# Designing a minibinder against the Tn916 transposase

A phenylalanine projects from a helix of the transposase from transposon Tn916, and four side chains of the starting three-helix minibinder gather around it.

Target sequence: MTQEEMKHIDPSGNHTISHLCEAWKLSMRYQVKPSTFACYATIIQKHIRPSIGTVEMEEMNNEILSEFILDRQSRGLSANTMRLILFLLKSIIRAGERRGICPAEPLDFFLPKDRGYEMKLLSQDNRRKLLSWLAGCRTNFELGLLLSLSTGIRVGELCGMKWEDVDLEEGVLHIRRTVSRIRNTDQKNTAAKTVLYIGSPKTGTSQREIPLPDFMIPRLKEKKREAGCYLLTGRTGCMEPRGVQRRFKNLLRKLRLPDVNIHALRHSFASQWIENGFDSKSLSEILGHSSVKITMDIYVHSNMSQKKVYMDQMTAV

Starting binder: MSFPLELFEILYELFKDTEDEEISWLAFIYRALMRRARRRGDPELAREYAREFLENLMRYLEEEEE

In silico complex, binder last:
Amino acid sequence: MTQEEMKHIDPSGNHTISHLCEAWKLSMRYQVKPSTFACYATIIQKHIRPSIGTVEMEEMNNEILSEFILDRQSRGLSANTMRLILFLLKSIIRAGERRGICPAEPLDFFLPKDRGYEMKLLSQDNRRKLLSWLAGCRTNFELGLLLSLSTGIRVGELCGMKWEDVDLEEGVLHIRRTVSRIRNTDQKNTAAKTVLYIGSPKTGTSQREIPLPDFMIPRLKEKKREAGCYLLTGRTGCMEPRGVQRRFKNLLRKLRLPDVNIHALRHSFASQWIENGFDSKSLSEILGHSSVKITMDIYVHSNMSQKKVYMDQMTAV
Amino acid sequence: MSFPLELFEILYELFKDTEDEEISWLAFIYRALMRRARRRGDPELAREYAREFLENLMRYLEEEEE
Repeated sequence: MTQEEMKHIDPSGNHTISHLCEAWKLSMRYQVKPSTFACYATIIQKHIRPSIGTVEMEEMNNEILSEFILDRQSRGLSANTMRLILFLLKSIIRAGERRGICPAEPLDFFLPKDRGYEMKLLSQDNRRKLLSWLAGCRTNFELGLLLSLSTGIRVGELCGMKWEDVDLEEGVLHIRRTVSRIRNTDQKNTAAKTVLYIGSPKTGTSQREIPLPDFMIPRLKEKKREAGCYLLTGRTGCMEPRGVQRRFKNLLRKLRLPDVNIHALRHSFASQWIENGFDSKSLSEILGHSSVKITMDIYVHSNMSQKKVYMDQMTAV
Repeated sequence: MSFPLELFEILYELFKDTEDEEISWLAFIYRALMRRARRRGDPELAREYAREFLENLMRYLEEEEE
């Protein structure tokens, strides 16, 4: 991009954020699907241009950016909507920088309210150490963690797992419910601000069947209890996700493993799956990702038999 | 850097630490798939994964706004 090309975009030499937005839209229009482009254009028109559109790029700094973020947050936008707005703004600014139109200083894109959540993965070595310990299945809790690490199910799904959902004859796990703590919408002035929700997963595609790896079968048979009993507790009362997370962190300390969140088990499963070279469509179906349509592996024959082969290859216990 | 890959990198940095497990998971999976495609010498497949991530993220966020 030459200096003359930049002058043709804005012959007056005036480089407002609005002008950069329009240049960005022209360059982006054919790089994404029309529906995605329409969404980006709407966010630019609704959130970016009305607020900072008149700001000159050469005057753009971290004070203006911080005020923009705080203003948008004060309007009740979700954190994910805020991240999407920041994504677009950062992309627009970077496109301007490639044309030689730079902000007053390097910009630091962050959300000021964040508690600094960082997803830590289990290393392959630490995953093996954890698996080796869990293979002993000394408690219902250890069995549950082994199941989670071996199947990639969500912590709420593990908490909601009952023995009636474990089909040992067919070697299949049925994901039928989840456990979560949600805001109490009952306005009757009760003492509880949150209540325990036990019910169907959010969408129908999250209900699914997962083939059990062979090594899990004898361990499940040994711990099996009556229908209606929860897998994690061996009783009719469930363990909620906070309790699982607390016990998991205690176990990590006992084993001198890095302090990772319980969600790392699902991420570690997915990481290993991809590292093994298995198809992403089967992964998406096993993990129950309702909003995701992974289409790049459209020729993969995804069925229970192939998923079973993959599951058996994931863990050597 | 091509636009799909650049857009993905920006999105990944902004969304990797989200409390929304579905998005965090989506970002992680596509990054792993893109890295695998590059290791296999298929940079166009990596770009296609980046485009698919953009589409899936937008679909998810639109459904969340219901």

Every structure and binding outcome here is a computational prediction, not an experimental observation.

## Helix 3 and the binder's amino terminus

Q: How does the binder change M58T, in helix 3, compare with the start?

A: It scores far above the start and is carried forward. Methionine lies against target C39, Y40 and L84. Threonine trades L84 for T36 and hydrogen-bonds to Y40, suggesting that a short hydroxyl-bearing side chain suits this partly polar spot.

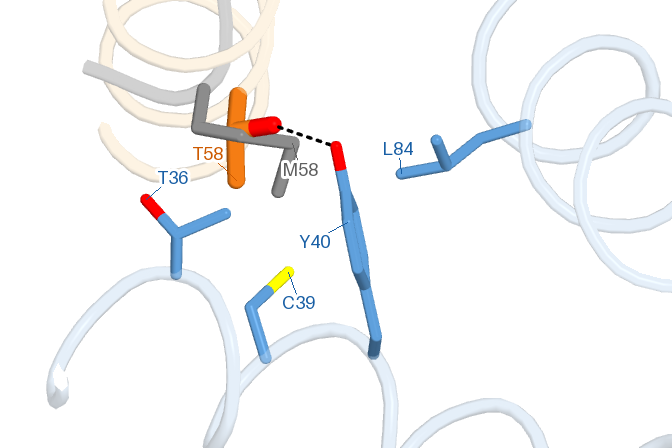
M58T is shown with the old side chain gray, the new one orange, and target T36, C39, Y40 and L84 blue. Only one of the repeated predictions is pictured each time, with dashes for its possible hydrogen bonds; the text follows the consensus of the predictions, so the two can differ.

Q: What does P4L do in helix 1?

A: It is predicted to be advantageous and is kept. Proline has no lasting target contact, while leucine grazes target Q31. Binder F3 and L7 also gain contact with target W24, so the benefit may lie in how the helix settles.

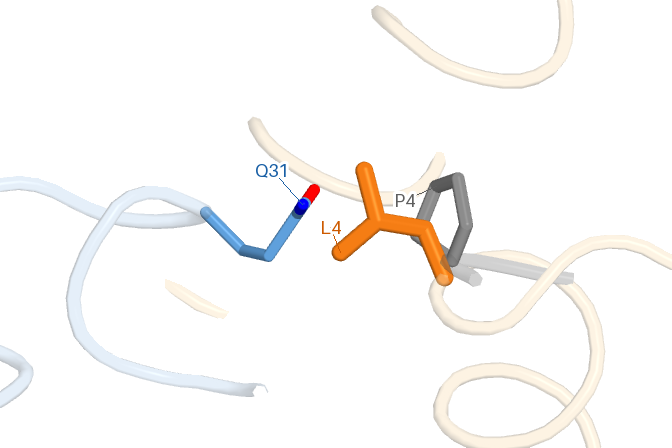
P4L is shown beside target Q31.

Q: What about R40M in helix 2 with E64Q in helix 3?

A: The pair scores level with the best design so far and is not adopted. The binder gives up a faint contact from R40 to target G277 and a salt bridge from E64 to target K202. Neither appears essential.

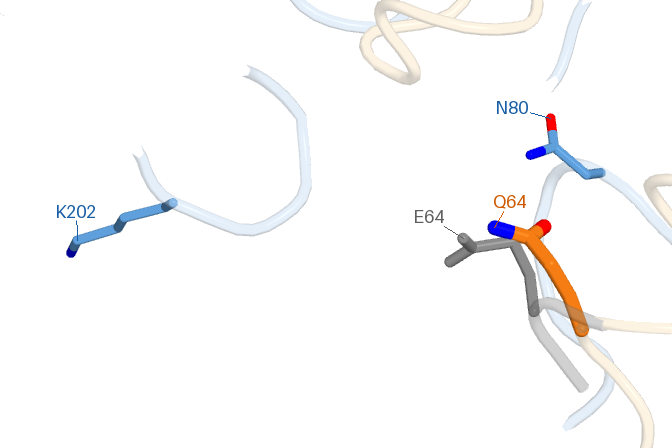
E64Q appears with target N80 and K202.

## Along helix 1

Q: Does shortening an acid with E6D matter?

A: The change is predicted to be tolerated, without gain, so E6 stays. Glutamate pairs with target R94 and R98, aspartate only with R98. One salt bridge seems sufficient.

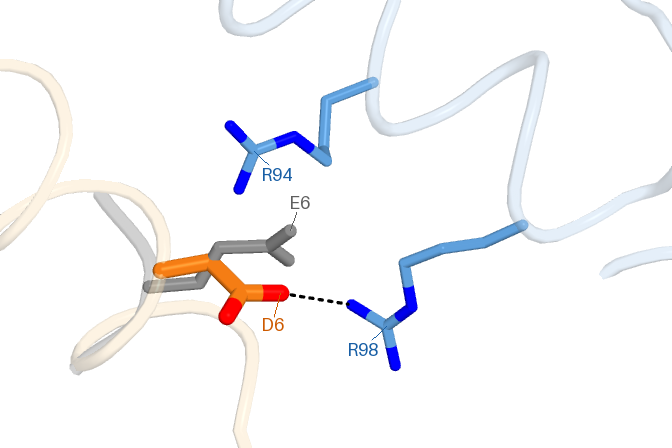
E6D is drawn with target R94 and R98.

Q: How does L14Y fare with Y30V in helix 2?

A: This variant is inferior by the score and is dropped. Y14 keeps leucine's contacts with target L86 and F87, adds packing against R83 and K90, and hydrogen-bonds to the F109 backbone. Meanwhile, binder positions 26 and 30 both leave target V292 and touch I298. Either change could be responsible, and added contacts evidently guarantee nothing.

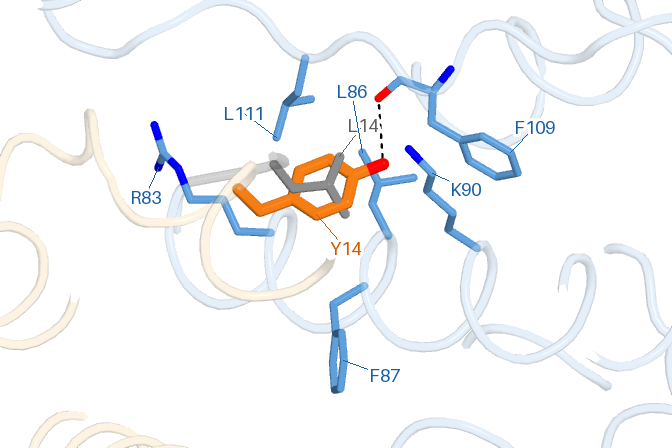
L14Y is shown among target R83, L86, F87, K90 and F109.

Q: What happens with L7Q and L14F together?

A: The variant is superior by the score, and both changes are carried forward. Q7 retains leucine's packing against target M28 and F87 while adding hydrogen bonds to W24 and S91. Binder F14 extends beyond target L86 and F87 to K90 and F109. Polar pairing and broader nonpolar coverage are both plausible benefits, but their shares cannot be separated.

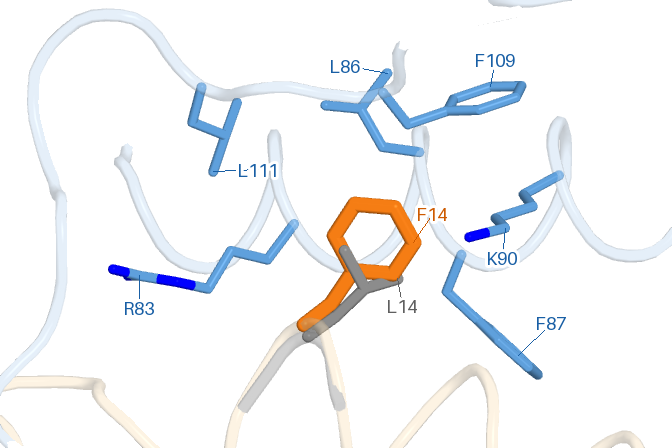
L14F appears with target L86, F87, K90 and F109.

Q: What follows from F15E?

A: It is predicted to be severely damaging, and F15 stays. The ring rests against target N80, R83 and L84, whereas glutamate offers only a salt bridge to R83. Charge pairing apparently cannot replace that packing.

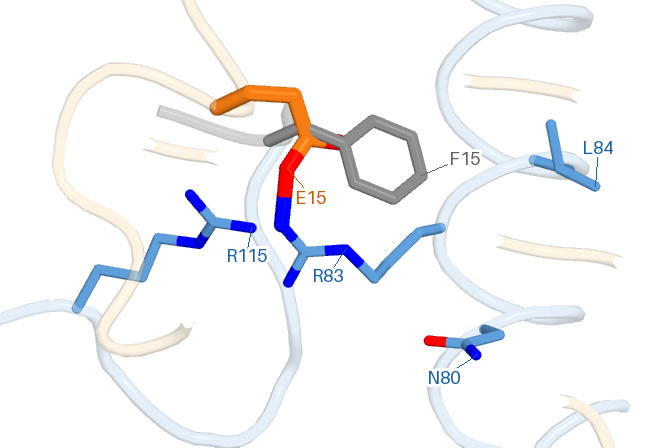
F15E is drawn with target N80, R83, L84 and R115.

Q: How do F3L and L11E perform together?

A: They score far below the best design so far and are discarded. L3 keeps target W24, S27 and M28 but loses Q31. Binder E11 hydrogen-bonds to target Y40, yet puts a charge against F87 where leucine was. Partly burying that charge is a likely cost, though neither change is tested alone.

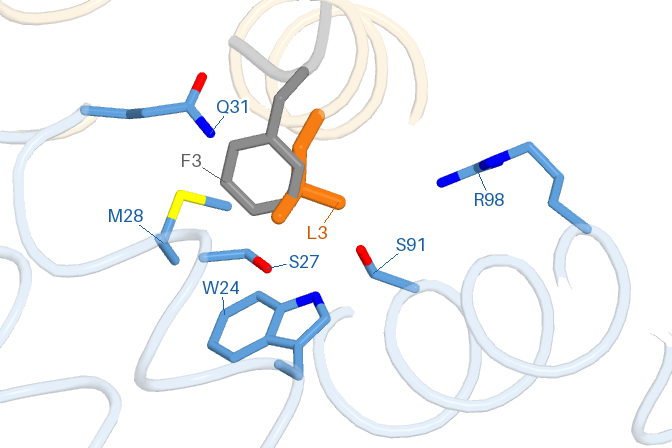
F3L is shown with target W24, S27, M28 and Q31.

Q: What is the effect of L4D?

A: The variant is far inferior by the score, so L4 remains. Leucine by now sits against target Q31, which aspartate only brushes, and binder F3 and Q7 lose their contacts with target W24. As with P4L, position 4 seems to influence how its neighbours sit.

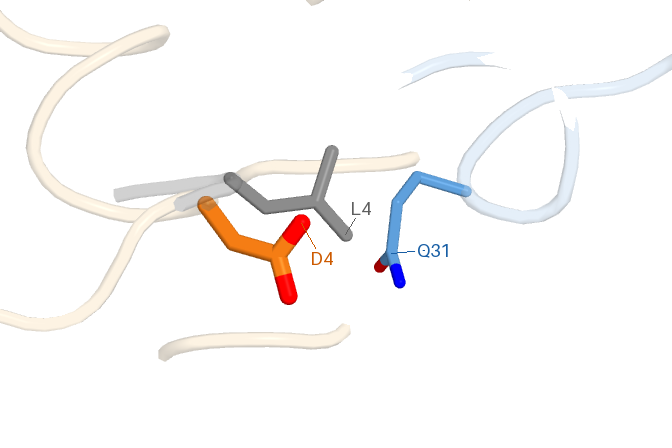
L4D appears beside target Q31.

Q: And L11V?

A: It scores about the same and is not adopted. Valine, like leucine, touches target F87, suggesting that a smaller nonpolar side chain serves here too.

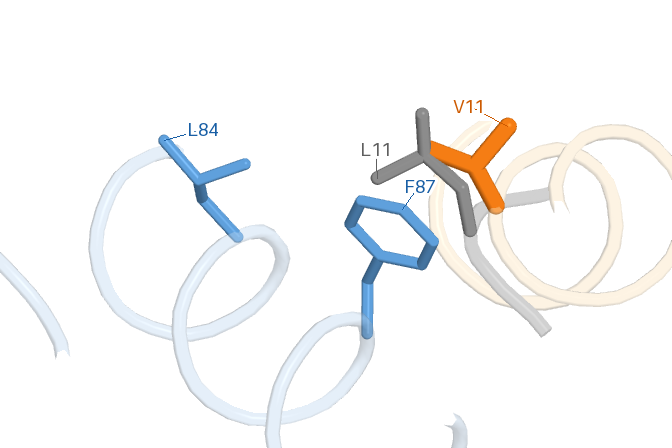
L11V is drawn with target L84 and F87.

Q: Where does F15D land?

A: It scores far below the best design so far and is rejected. Aspartate loses the ring's packing against target N80, R83 and L84, scarcely reaching R83. With both acids faring badly, this patch probably needs nonpolar bulk.

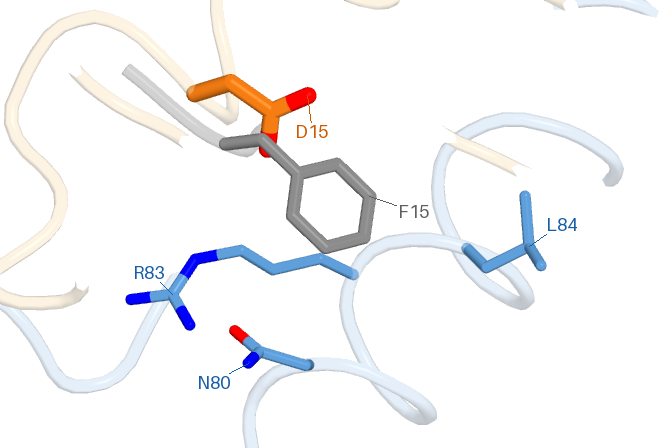
F15D is shown with target N80, R83 and L84.

## Helix 1, the following loop and helix 2

Q: What comes of F3W with the loop change D17T?

A: The pair is predicted to be damaging and is dropped. W3 keeps phenylalanine's partners and adds target A95, but binder Q7 loses its hydrogen bond to target W24. Binder T17 settles against target G116 and Y117, in a loop that aspartate only skims. The larger ring may disturb its neighbours, or the loop change may carry the cost.

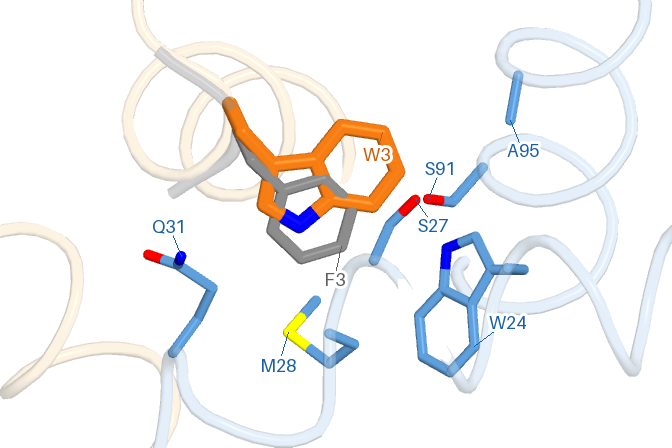
F3W appears with target W24, S27, M28, Q31 and A95.

Q: How does F3Y fare with A32V in helix 2?

A: This variant is inferior by the score and is set aside. Y3 keeps target S27 and M28 but exchanges W24 and Q31 for R98. Binder V32 touches target I274, as alanine does. The altered ring contacts are a plausible cause, although valine cannot be excluded.

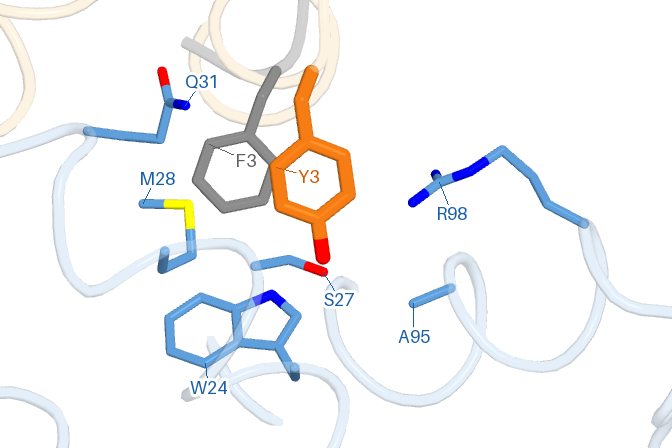
F3Y is drawn with target W24, S27, M28, Q31 and R98.

Q: What does D17N do alone?

A: It scores below the best design so far, so D17 stays. Aspartate lightly touches target D114, R115, Y117 and E118, and asparagine only the first two. Such faint contacts do not explain the result, though a lost attraction to target R115 might contribute.

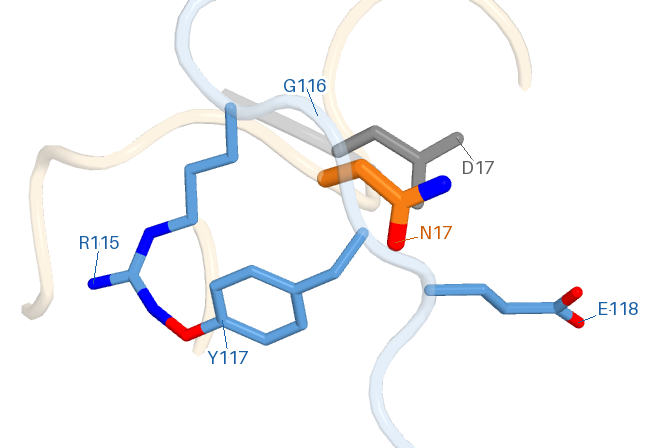
D17N is shown with target R115, G116, Y117 and E118.

## Across helices 2 and 3

Q: What about F28H in helix 2 with R59T in helix 3?

A: The pair is predicted to be tolerated, with no gain, and is not kept. F28 lies against target L121, H267 and S271, while histidine merely grazes H267. R59T removes a positive charge near target K33. Relieved repulsion may offset lost packing, or both may matter little.

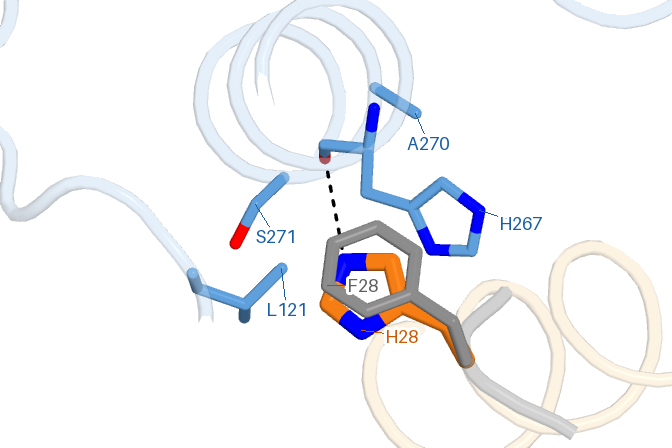
F28H appears with target L121, H267, A270 and S271.

Q: How does D17S in the loop combine with E22Q in helix 2?

A: The combination is predicted to be damaging and is discarded. Position 17 remains loosely engaged. Binder E22 has a salt bridge to target R154 and a hydrogen bond to H289, and glutamine loses both. That loss plausibly hurts, but every variant replacing D17 scores lower, so the blame is uncertain.

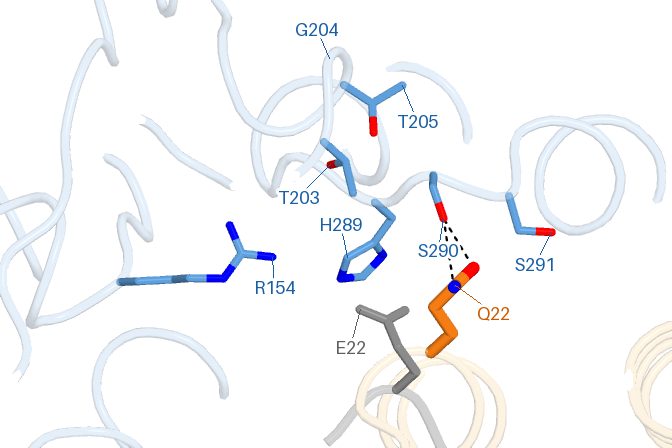
E22Q is drawn with target R154, H289, S290 and S291.

Q: What does E55D do in helix 3?

A: It scores level with the best design so far, and E55 stays. Both acids hydrogen-bond to the backbone of target K33. Aspartate trades packing against target V32 and T36 for a hydrogen bond to T36, apparently an even exchange.

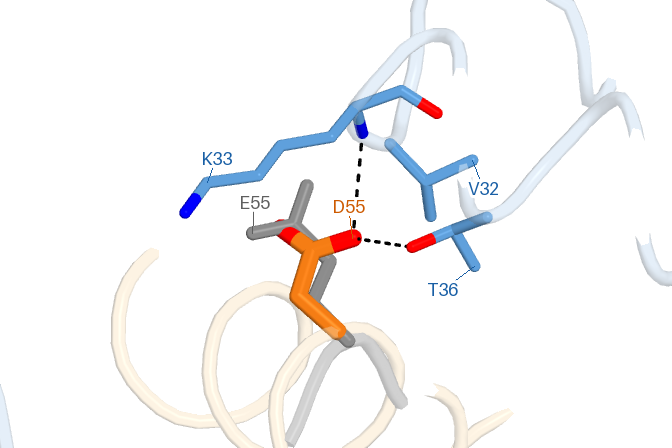
E55D is shown with target V32, K33 and T36.

## The whole interface

The best design overall carries P4L, L7Q, L14F and M58T. It scores far above the start, and its interface is predicted with confidence.

Final binder: MSFLLEQFEILYEFFKDTEDEEISWLAFIYRALMRRARRRGDPELAREYAREFLENLTRYLEEEEE

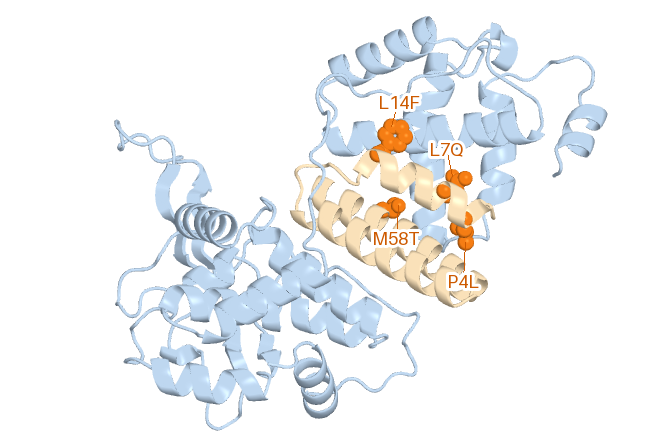
The final complex shows the target in pale blue and the binder in pale orange, with changed side chains as orange spheres.

The predictions most clearly favor three binder residues: threonine at 58, hydrogen-bonding to target Y40; leucine at 4, beside target Q31; and phenylalanine at 15, against target N80, R83 and L84. They also favor binder Q7 and F14 as a pair, aspartate at 17, and a nonpolar leucine or valine at 11 against target F87. Support for binder F3 and E22 comes only from paired changes. Binder W25 packs broadly around target H267 and H289, but its importance is untested.

Shorter acids are predicted to be tolerated at binder positions 6 and 55. The predictions argue chiefly against acids at 4 and 15, and probably at 11, even where the charged side chain gains a salt bridge or hydrogen bond.